The site on large ribosomal subunit protein uL6 posed a mixed chemical problem. Its helices offered a nonpolar patch of leucine, methionine and valine, but that patch was bordered by arginine, lysine and glutamate. A binder had to cover the greasy surface while accommodating charges of both signs around it.

Target sequence: MSRIGKQPITVPAKVQITINGSSISVKGPKGELSRELPSEVSVVQEGDILTVSRQDDSRVCRQMHGLSRSLVSNMVEGVSQGFQRKLQLQGVGYRAQVKGKDLVLNVGYSHPVEITPPDGVQFAIEDKGLTIVVTGYNKEVVGNITAKIRAVRPPEPYKGKGIRHENEVVRRKAGKAGKGGKK

Starting binder, a 68-residue minibinder: ERFYNTAAVLALYDLLVAVLNFPPGMTEEEKEAARQRLRDVFDEKAQYMTPEEAEEMREFIEAIFARN

The two are predicted to dock like this:
Amino acid sequence: MSRIGKQPITVPAKVQITINGSSISVKGPKGELSRELPSEVSVVQEGDILTVSRQDDSRVCRQMHGLSRSLVSNMVEGVSQGFQRKLQLQGVGYRAQVKGKDLVLNVGYSHPVEITPPDGVQFAIEDKGLTIVVTGYNKEVVGNITAKIRAVRPPEPYKGKGIRHENEVVRRKAGKAGKGGKK
Amino acid sequence: ERFYNTAAVLALYDLLVAVLNFPPGMTEEEKEAARQRLRDVFDEKAQYMTPEEAEEMREFIEAIFARN
Repeated sequence: MSRIGKQPITVPAKVQITINGSSISVKGPKGELSRELPSEVSVVQEGDILTVSRQDDSRVCRQMHGLSRSLVSNMVEGVSQGFQRKLQLQGVGYRAQVKGKDLVLNVGYSHPVEITPPDGVQFAIEDKGLTIVVTGYNKEVVGNITAKIRAVRPPEPYKGKGIRHENEVVRRKAGKAGKGGKK
Repeated sequence: ERFYNTAAVLALYDLLVAVLNFPPGMTEEEKEAARQRLRDVFDEKAQYMTPEEAEEMREFIEAIFARN
């Protein structure tokens, strides 16, 4: 058995695949994505299975094969189930809210920071303005906007104030901070 | 496979494809511009990769450049 065909991609019933030459397009309930694939790989649909194959076993073909399979798998998952990331606010008076579709951050600046979602992304708020939920069908876009939001006020090392990823560990500077923090 | 690292790799995909097989008629200036775009974005995204991932990706990029 060839490892080329390992990990075939199961296509959910509500996802439509269009393969036109080197182009693949996936359409599902959450959105539509398309990508141009290099000639070193090919994608074939048989029933509800997508298989990504490579032209040969050269290093370039093996690496593009792995990247292309992961990309196509993410495209299918994104348009069917979607991707979600959460950010958490830490700090007295820090708050996030949604105004229309825009995210509004009050995170210690003299003015609120407004961020417009890119296409295919939605913002939601949980925990009374302390948790930002970012949802979208494009894994790259969700990751990029999530990083942009965190960058507005990254966690600082003393009290951990800022915006962090949900499972991010923020190392605080050690020392005599137990007496009420840095003077 | 962490979401953050996958996003960094996906940001390079189209740039990798663009330099893998240049279309006929592309000038050397255009080819070098495409290579430089990939280098610039890789340098930016490498900070979101583990050192091992970044080195593996760097070696891959150089292998593509040597092929052309």

Every structure and every effect on binding described here came from computational prediction, and none was measured.

In the starting model, the binder's first helix ran across the site, with F3 and Y4 at one end, L10 and Y13 in the middle, and V17 and L20 near the target's P38 loop. Its third helix placed F60 against the target's V60, Q63 and M64. Each variant was compared with the reference, meaning the best design up to that point.

## Variant 1: position 13

In silico, Y to R at position 13 lowered affinity for the target sharply. The binder's Y13, in the first helix, had lain against the target's L37, M64, L67, S68 and L71 and formed a hydrogen bond with S68. With arginine, the model found no reliable way to dock the binder. A flexible, charged side chain was probably a poor replacement for an aromatic ring in such nonpolar surroundings. The starting design remained the reference.

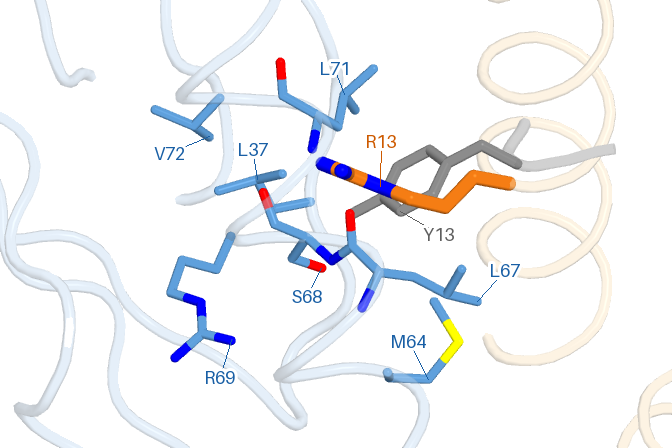
Y to R at position 13, overlaid on the earlier pose near target L37, M64, L67, S68 and L71, with the old side chain gray, the new one orange and target residues blue. These views use one predicted model apiece and draw its polar contacts as dashes; the description keeps to bonds found in a majority of the models.

## Variant 2: positions 10 and 46

Under L to M at position 10 and A to R at position 46, the predicted interface became stronger. The binder's L10 had rested only on the target's L71, whereas methionine also reached L67, S70 and E140. Nearby, binder Y4 and N5 gained hydrogen bonds to target Q63 and N74, although binder N21 lost its bond to target S39. Position 46, in the second helix, made no lasting contact as either residue. The contacts pointed toward methionine, but this variant alone could not separate the substitutions. Both were carried into the new reference.

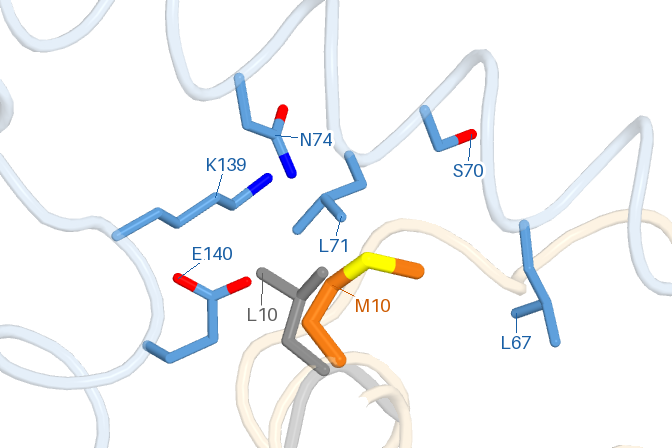
L to M at position 10, with target L67, S70, L71, N74, K139 and E140.

## Variant 3: position 10

It seemed that M to L at position 10, placed in the reference, was unfavorable to predicted binding. Leucine held on to the target's L71 and E140 but gave up L67 and S70. Because the binder's R46 stayed in place, this reversal isolated the value of methionine. Both residues are nonpolar, so the likely difference was shape: a longer, unbranched chain can bend along a surface that a branched one cannot reach. M10 was kept.

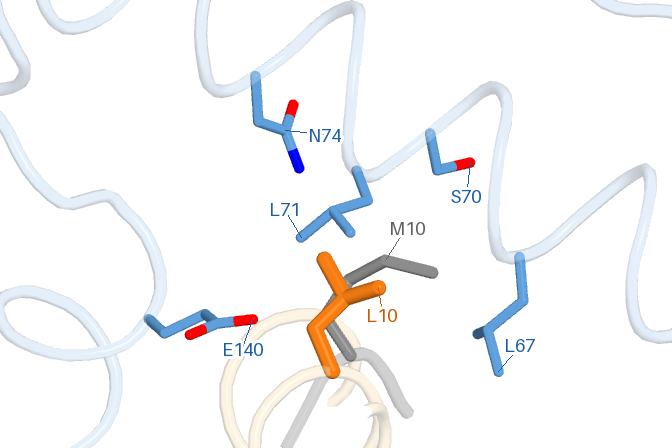
M to L at position 10, with target L67, S70, L71, N74 and E140.

## Variant 4: positions 20 and 60

Next came L to G at position 20 and F to M at position 60, and predicted affinity worsened greatly. The binder's L20 had covered the target's P38, E40 and M64, and glycine, having no side chain, left them behind. In the third helix, methionine retained the contacts of F60 with target Q63, M64 and L67 but lost V60. Thinner packing at both positions, and glycine's tendency to loosen helices, could each have contributed. Neither substitution was retained.

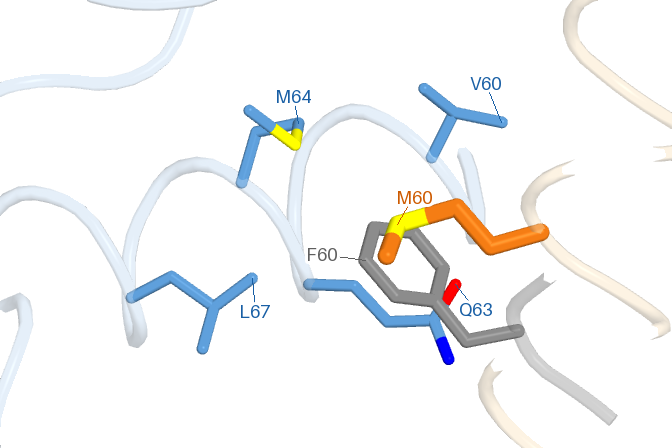
F to M at position 60, with target V60, Q63, M64 and L67.

## Variant 5: positions 17 and 60

When the binder carried V to E at position 17 and F to M at position 60, its computed affinity fell steeply. Binder V17 had sat against the target's P38, and F60 against the nonpolar patch, but the variant gave no dependable pose to compare. Glutamate may have been unwelcome beside a proline ring and near the target's acidic E40. However, M60 was shared with the previous variant, so it remained a suspect too. The reference stood.

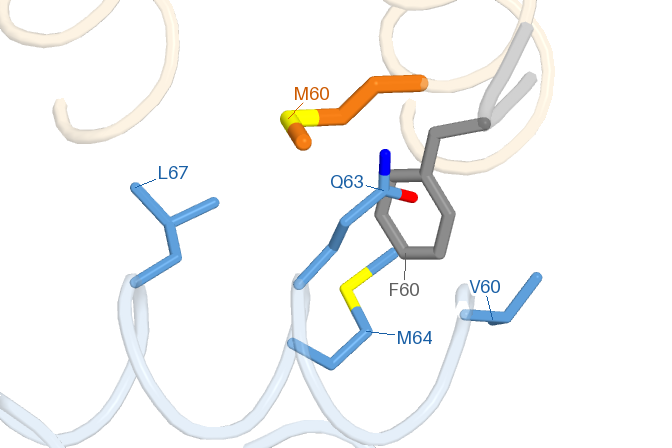
F to M at position 60, shown beside target V60, Q63, M64 and L67.

## Variant 6: positions 7 and 10

In silico, A to L at position 7 with M to S at position 10 lowered affinity substantially. The binder's small A7 had fitted against the target's G143, a contact that leucine did not keep. Serine at position 10 touched only target E140, abandoning L67, S70 and L71, and binder N5 lost hydrogen bonds to target N74 and K139. Too much bulk at one position and too little at the other was a plausible reading, though their shares were unknown. Both were discarded.

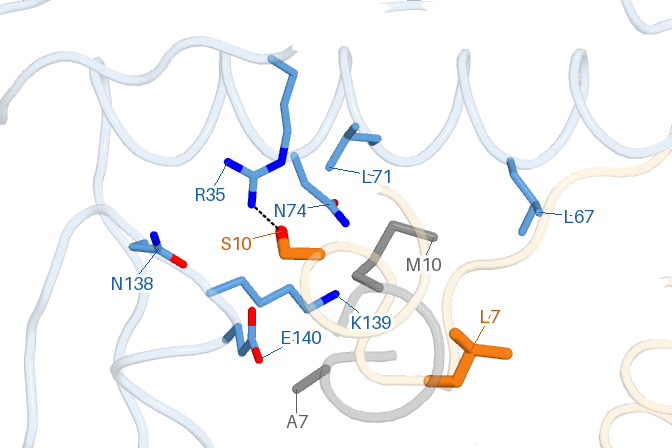
M to S at position 10 and A to L at position 7, with target L67, L71, N74, K139 and E140.

## Variant 7: positions 17 and 20

Under V to I at position 17 and L to I at position 20, the modelled interface became much weaker. The binder adopted a different pose. Its I17 left the target's P38 for L67, S70, L71 and E140, the surface M10 had occupied, while I20 only grazed target R35 and L67. The contacts did not explain why such conservative substitutions moved the binder, but preserving nonpolar character had not been enough. The reference was unchanged.

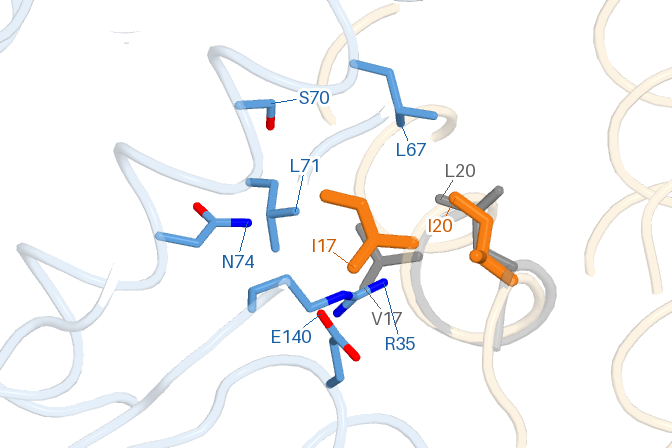
V to I at position 17 and L to I at position 20, with the old binder overlaid on the new pose near target R35, L67, S70, L71 and E140.

## Variant 8: position 10

M to H at position 10 appeared unfavorable to binding in the model. Histidine stayed on the target's L71 and added a hydrogen bond to N74, but lost L67, S70 and E140. Binder N5 also lost its hydrogen bonds to target K139. As with leucine, the replacement covered less of the surface, and the new polar contact apparently did not repay that loss. Methionine stayed.

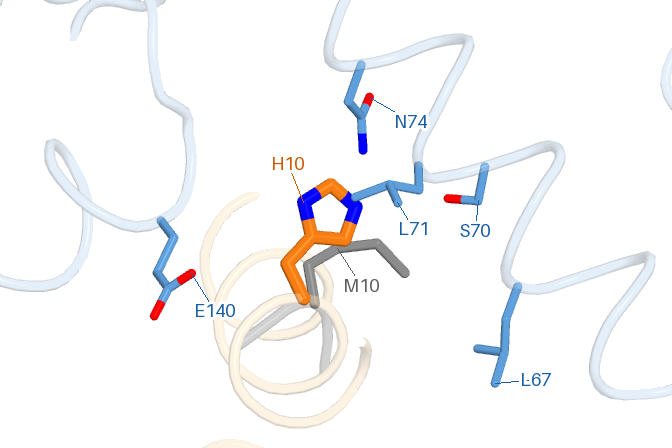
M to H at position 10, with target L67, S70, L71, N74 and E140.

## Variant 9: position 6

With T to D at position 6, predicted affinity improved. The binder's T6, early in the first helix, had made no persistent contact. Aspartate lay against the target's K139, formed a salt bridge with it and accepted a hydrogen bond from N74. Binder F3 also settled onto target F83, R85 and K139, while Y4 let go of target Q63 and L67. The gain probably came from giving an idle position a charge complementary to its neighbor. This variant became the reference.

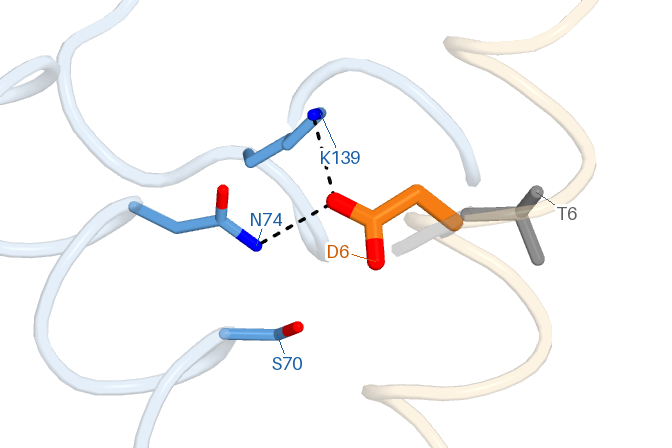
T to D at position 6, with target S70, N74 and K139.

## Variant 10: positions 14 and 20

Once the binder carried D to S at position 14 and L to K at position 20, its predicted affinity fell. Serine reduced the salt bridge between binder D14 and target R35 to a hydrogen bond. Lysine formed a salt bridge with target E40 but surrendered the packing of L20 on P38 and M64. Either trade could have been costly, and the new charge pair did not rescue the combination. Neither was carried forward.

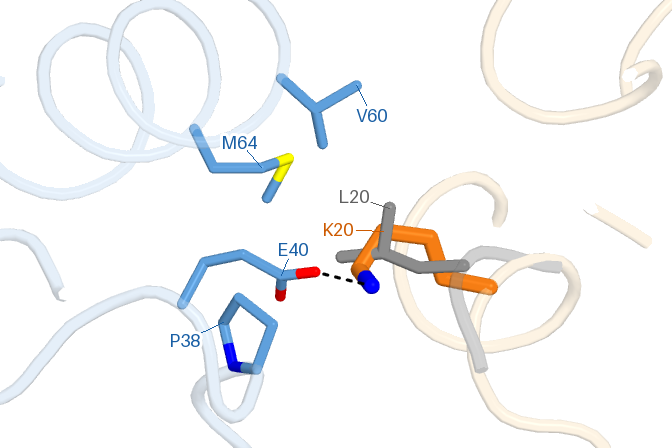
L to K at position 20, with target P38, E40, V60 and M64.

## Variant 11: positions 14 and 60

In silico, D to P at position 14 with F to L at position 60 left affinity about the same. Proline removed the salt bridge to the target's R35, and leucine kept target V60, Q63 and M64 while losing L67. Elsewhere, binder E1 gained a salt bridge with target R85, and M10 shifted from target L67 and S70 toward K139. Proline usually disrupts a helix, so this tolerance was surprising. It suggested that the R35 pairing was dispensable, although offsetting effects were possible. The reference was not replaced.

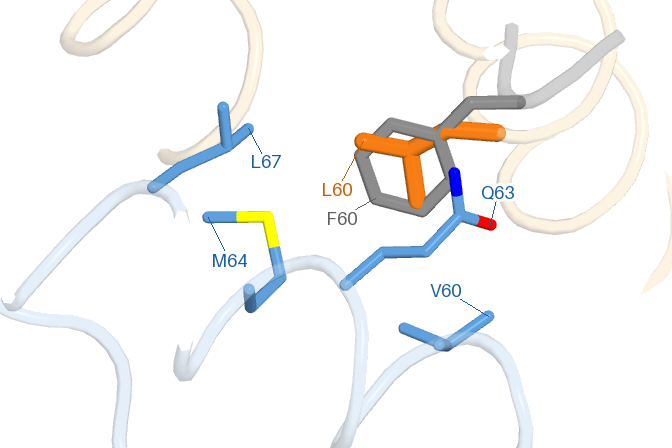
F to L at position 60, with target V60, Q63, M64 and L67.

## Variant 12: positions 13 and 56

Under Y to H at position 13 and E to D at position 56, the computed interface became far weaker. The pose changed, and histidine lay on the target's L67 and S70, hydrogen bonding to S70 instead of occupying tyrosine's place beside S68. In the third helix, binder E56 had only brushed target Q63, whereas aspartate paired with target R59. The smaller, more polar ring was the likelier cause, given the earlier result with arginine, but it was not tested alone. Both substitutions were dropped.

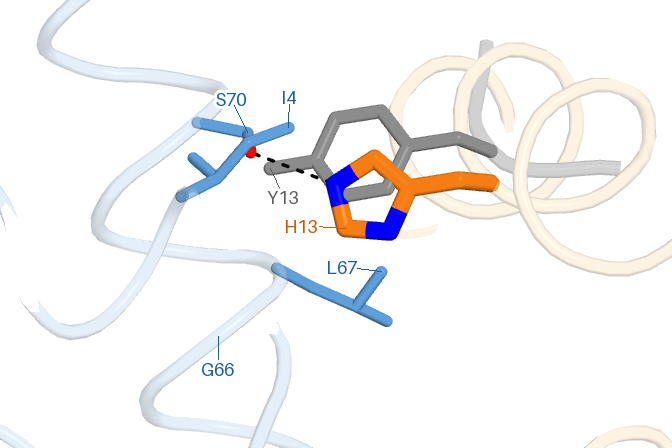
Y to H at position 13, with the old binder overlaid on the new pose near target G66, L67 and S70.

## Variant 13: positions 6 and 11

D to R at position 6 together with A to G at position 11 seemed highly unfavorable to predicted binding. Arginine lost the hydrogen bond to the target's N74 and the salt bridge to K139, which it now scarcely met. Position 11 had only marginal contact with target E140 before and after. Repulsion between like charges would fit the earlier benefit of aspartate, although glycine could also have destabilized the helix. The reference kept D6 and A11.

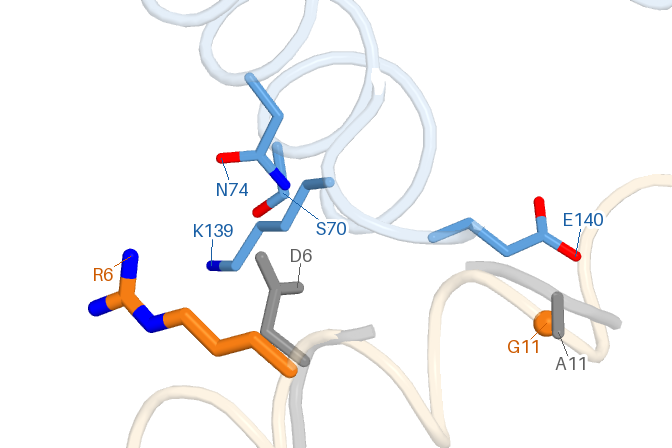
D to R at position 6 and A to G at position 11, with target S70, N74, K139 and E140.

## Variant 14: positions 13 and 21

With Y to F at position 13 and N to H at position 21, predicted affinity worsened markedly. Phenylalanine, lacking the hydroxyl that had bonded to the target's S68, moved onto G66, L67 and S70. In the loop after the first helix, histidine lost the hydrogen bond from binder N21 to target E40 and barely reached R35. These polar contacts may have held the helix in position, but their separate roles were unresolved. The reference stayed as it was.

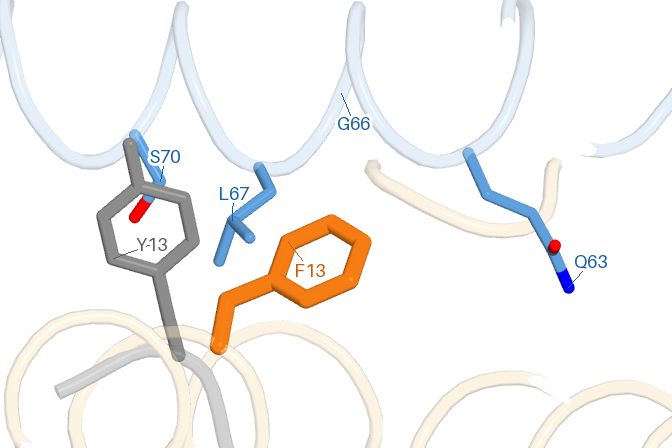
Y to F at position 13, with the old binder overlaid on the new pose near target Q63, G66, L67 and S70.

## Variant 15: positions 60 and 63

When the binder carried F to L at position 60 and A to D at position 63, its modelled affinity rose. Leucine again covered the target's V60, Q63 and M64 without L67. Binder A63 had hardly reached target R59, but aspartate formed a salt bridge with it and leaned on target V60. Binder N21 also gained contact with target P38 and the S39 backbone. The new charge pair was an attractive explanation, though neither substitution was tested alone. Both entered the new reference.

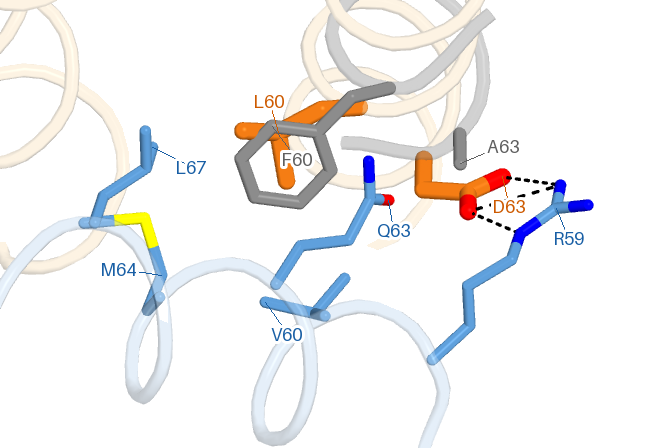
F to L at position 60 and A to D at position 63, with target R59, V60, Q63, M64 and L67.

## Variant 16: position 10

In silico, M to T at position 10 lowered affinity. Threonine retained the target's E140 but lost L67 and L71, and farther along, binder N21 lost its contacts with target P38 and the S39 backbone. Like the other replacements for methionine, this short, branched residue probably lacked the reach to span the surface. M10 was retained.

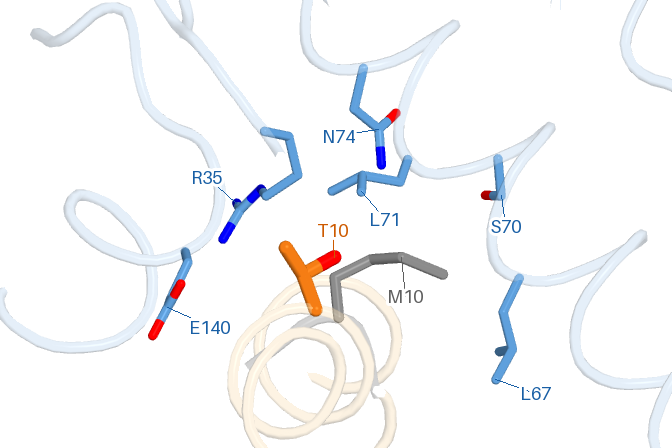
M to T at position 10, with target R35, L67, S70, L71, N74 and E140.

## What the target favored

The best design was variant 15, whose predicted binding was far better than that of the starting binder and whose interface was modelled with confidence. It carried T to D at position 6, L to M at position 10, A to R at position 46, F to L at position 60 and A to D at position 63.

Final binder: ERFYNDAAVMALYDLLVAVLNFPPGMTEEEKEAARQRLRDVFDEKRQYMTPEEAEEMRELIEDIFARN

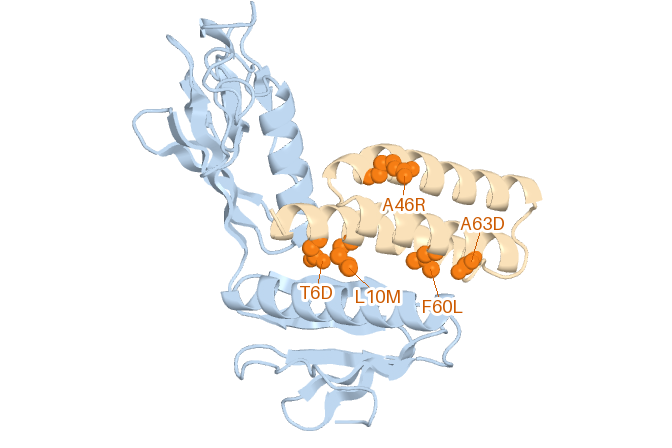
The whole final complex, with the target pale blue, the binder pale orange and side chains that differ from the start as orange spheres.

At the center, the predictions favored tyrosine at binder position 13, with its ring among the target's L37, M64, L67 and L71 and its hydrogen bond to S68. At position 10 they favored long, flexible methionine over leucine, histidine or threonine. Binder V17, L20 and N21 held the target's loop from P38 to E40, and every variant that altered them fared worse, always alongside a second substitution. Position 60 accepted leucine or phenylalanine, while both methionine variants did poorly. Binder F3 and Y4 covered the far end near target R85 but were never varied.

Around the rim, the predictions favored acidic side chains facing the target's basic ones: aspartate at position 6 against K139 and, less certainly, at position 63 against R59. The pairing of binder D14 with target R35 seemed less important, and R46 had no demonstrated role. The predictions argued against replacing Y13, shortening M10 or trading nonpolar packing for an extra polar contact, and, with less certainty, against a positive charge beside target K139 or glycine within the first helix.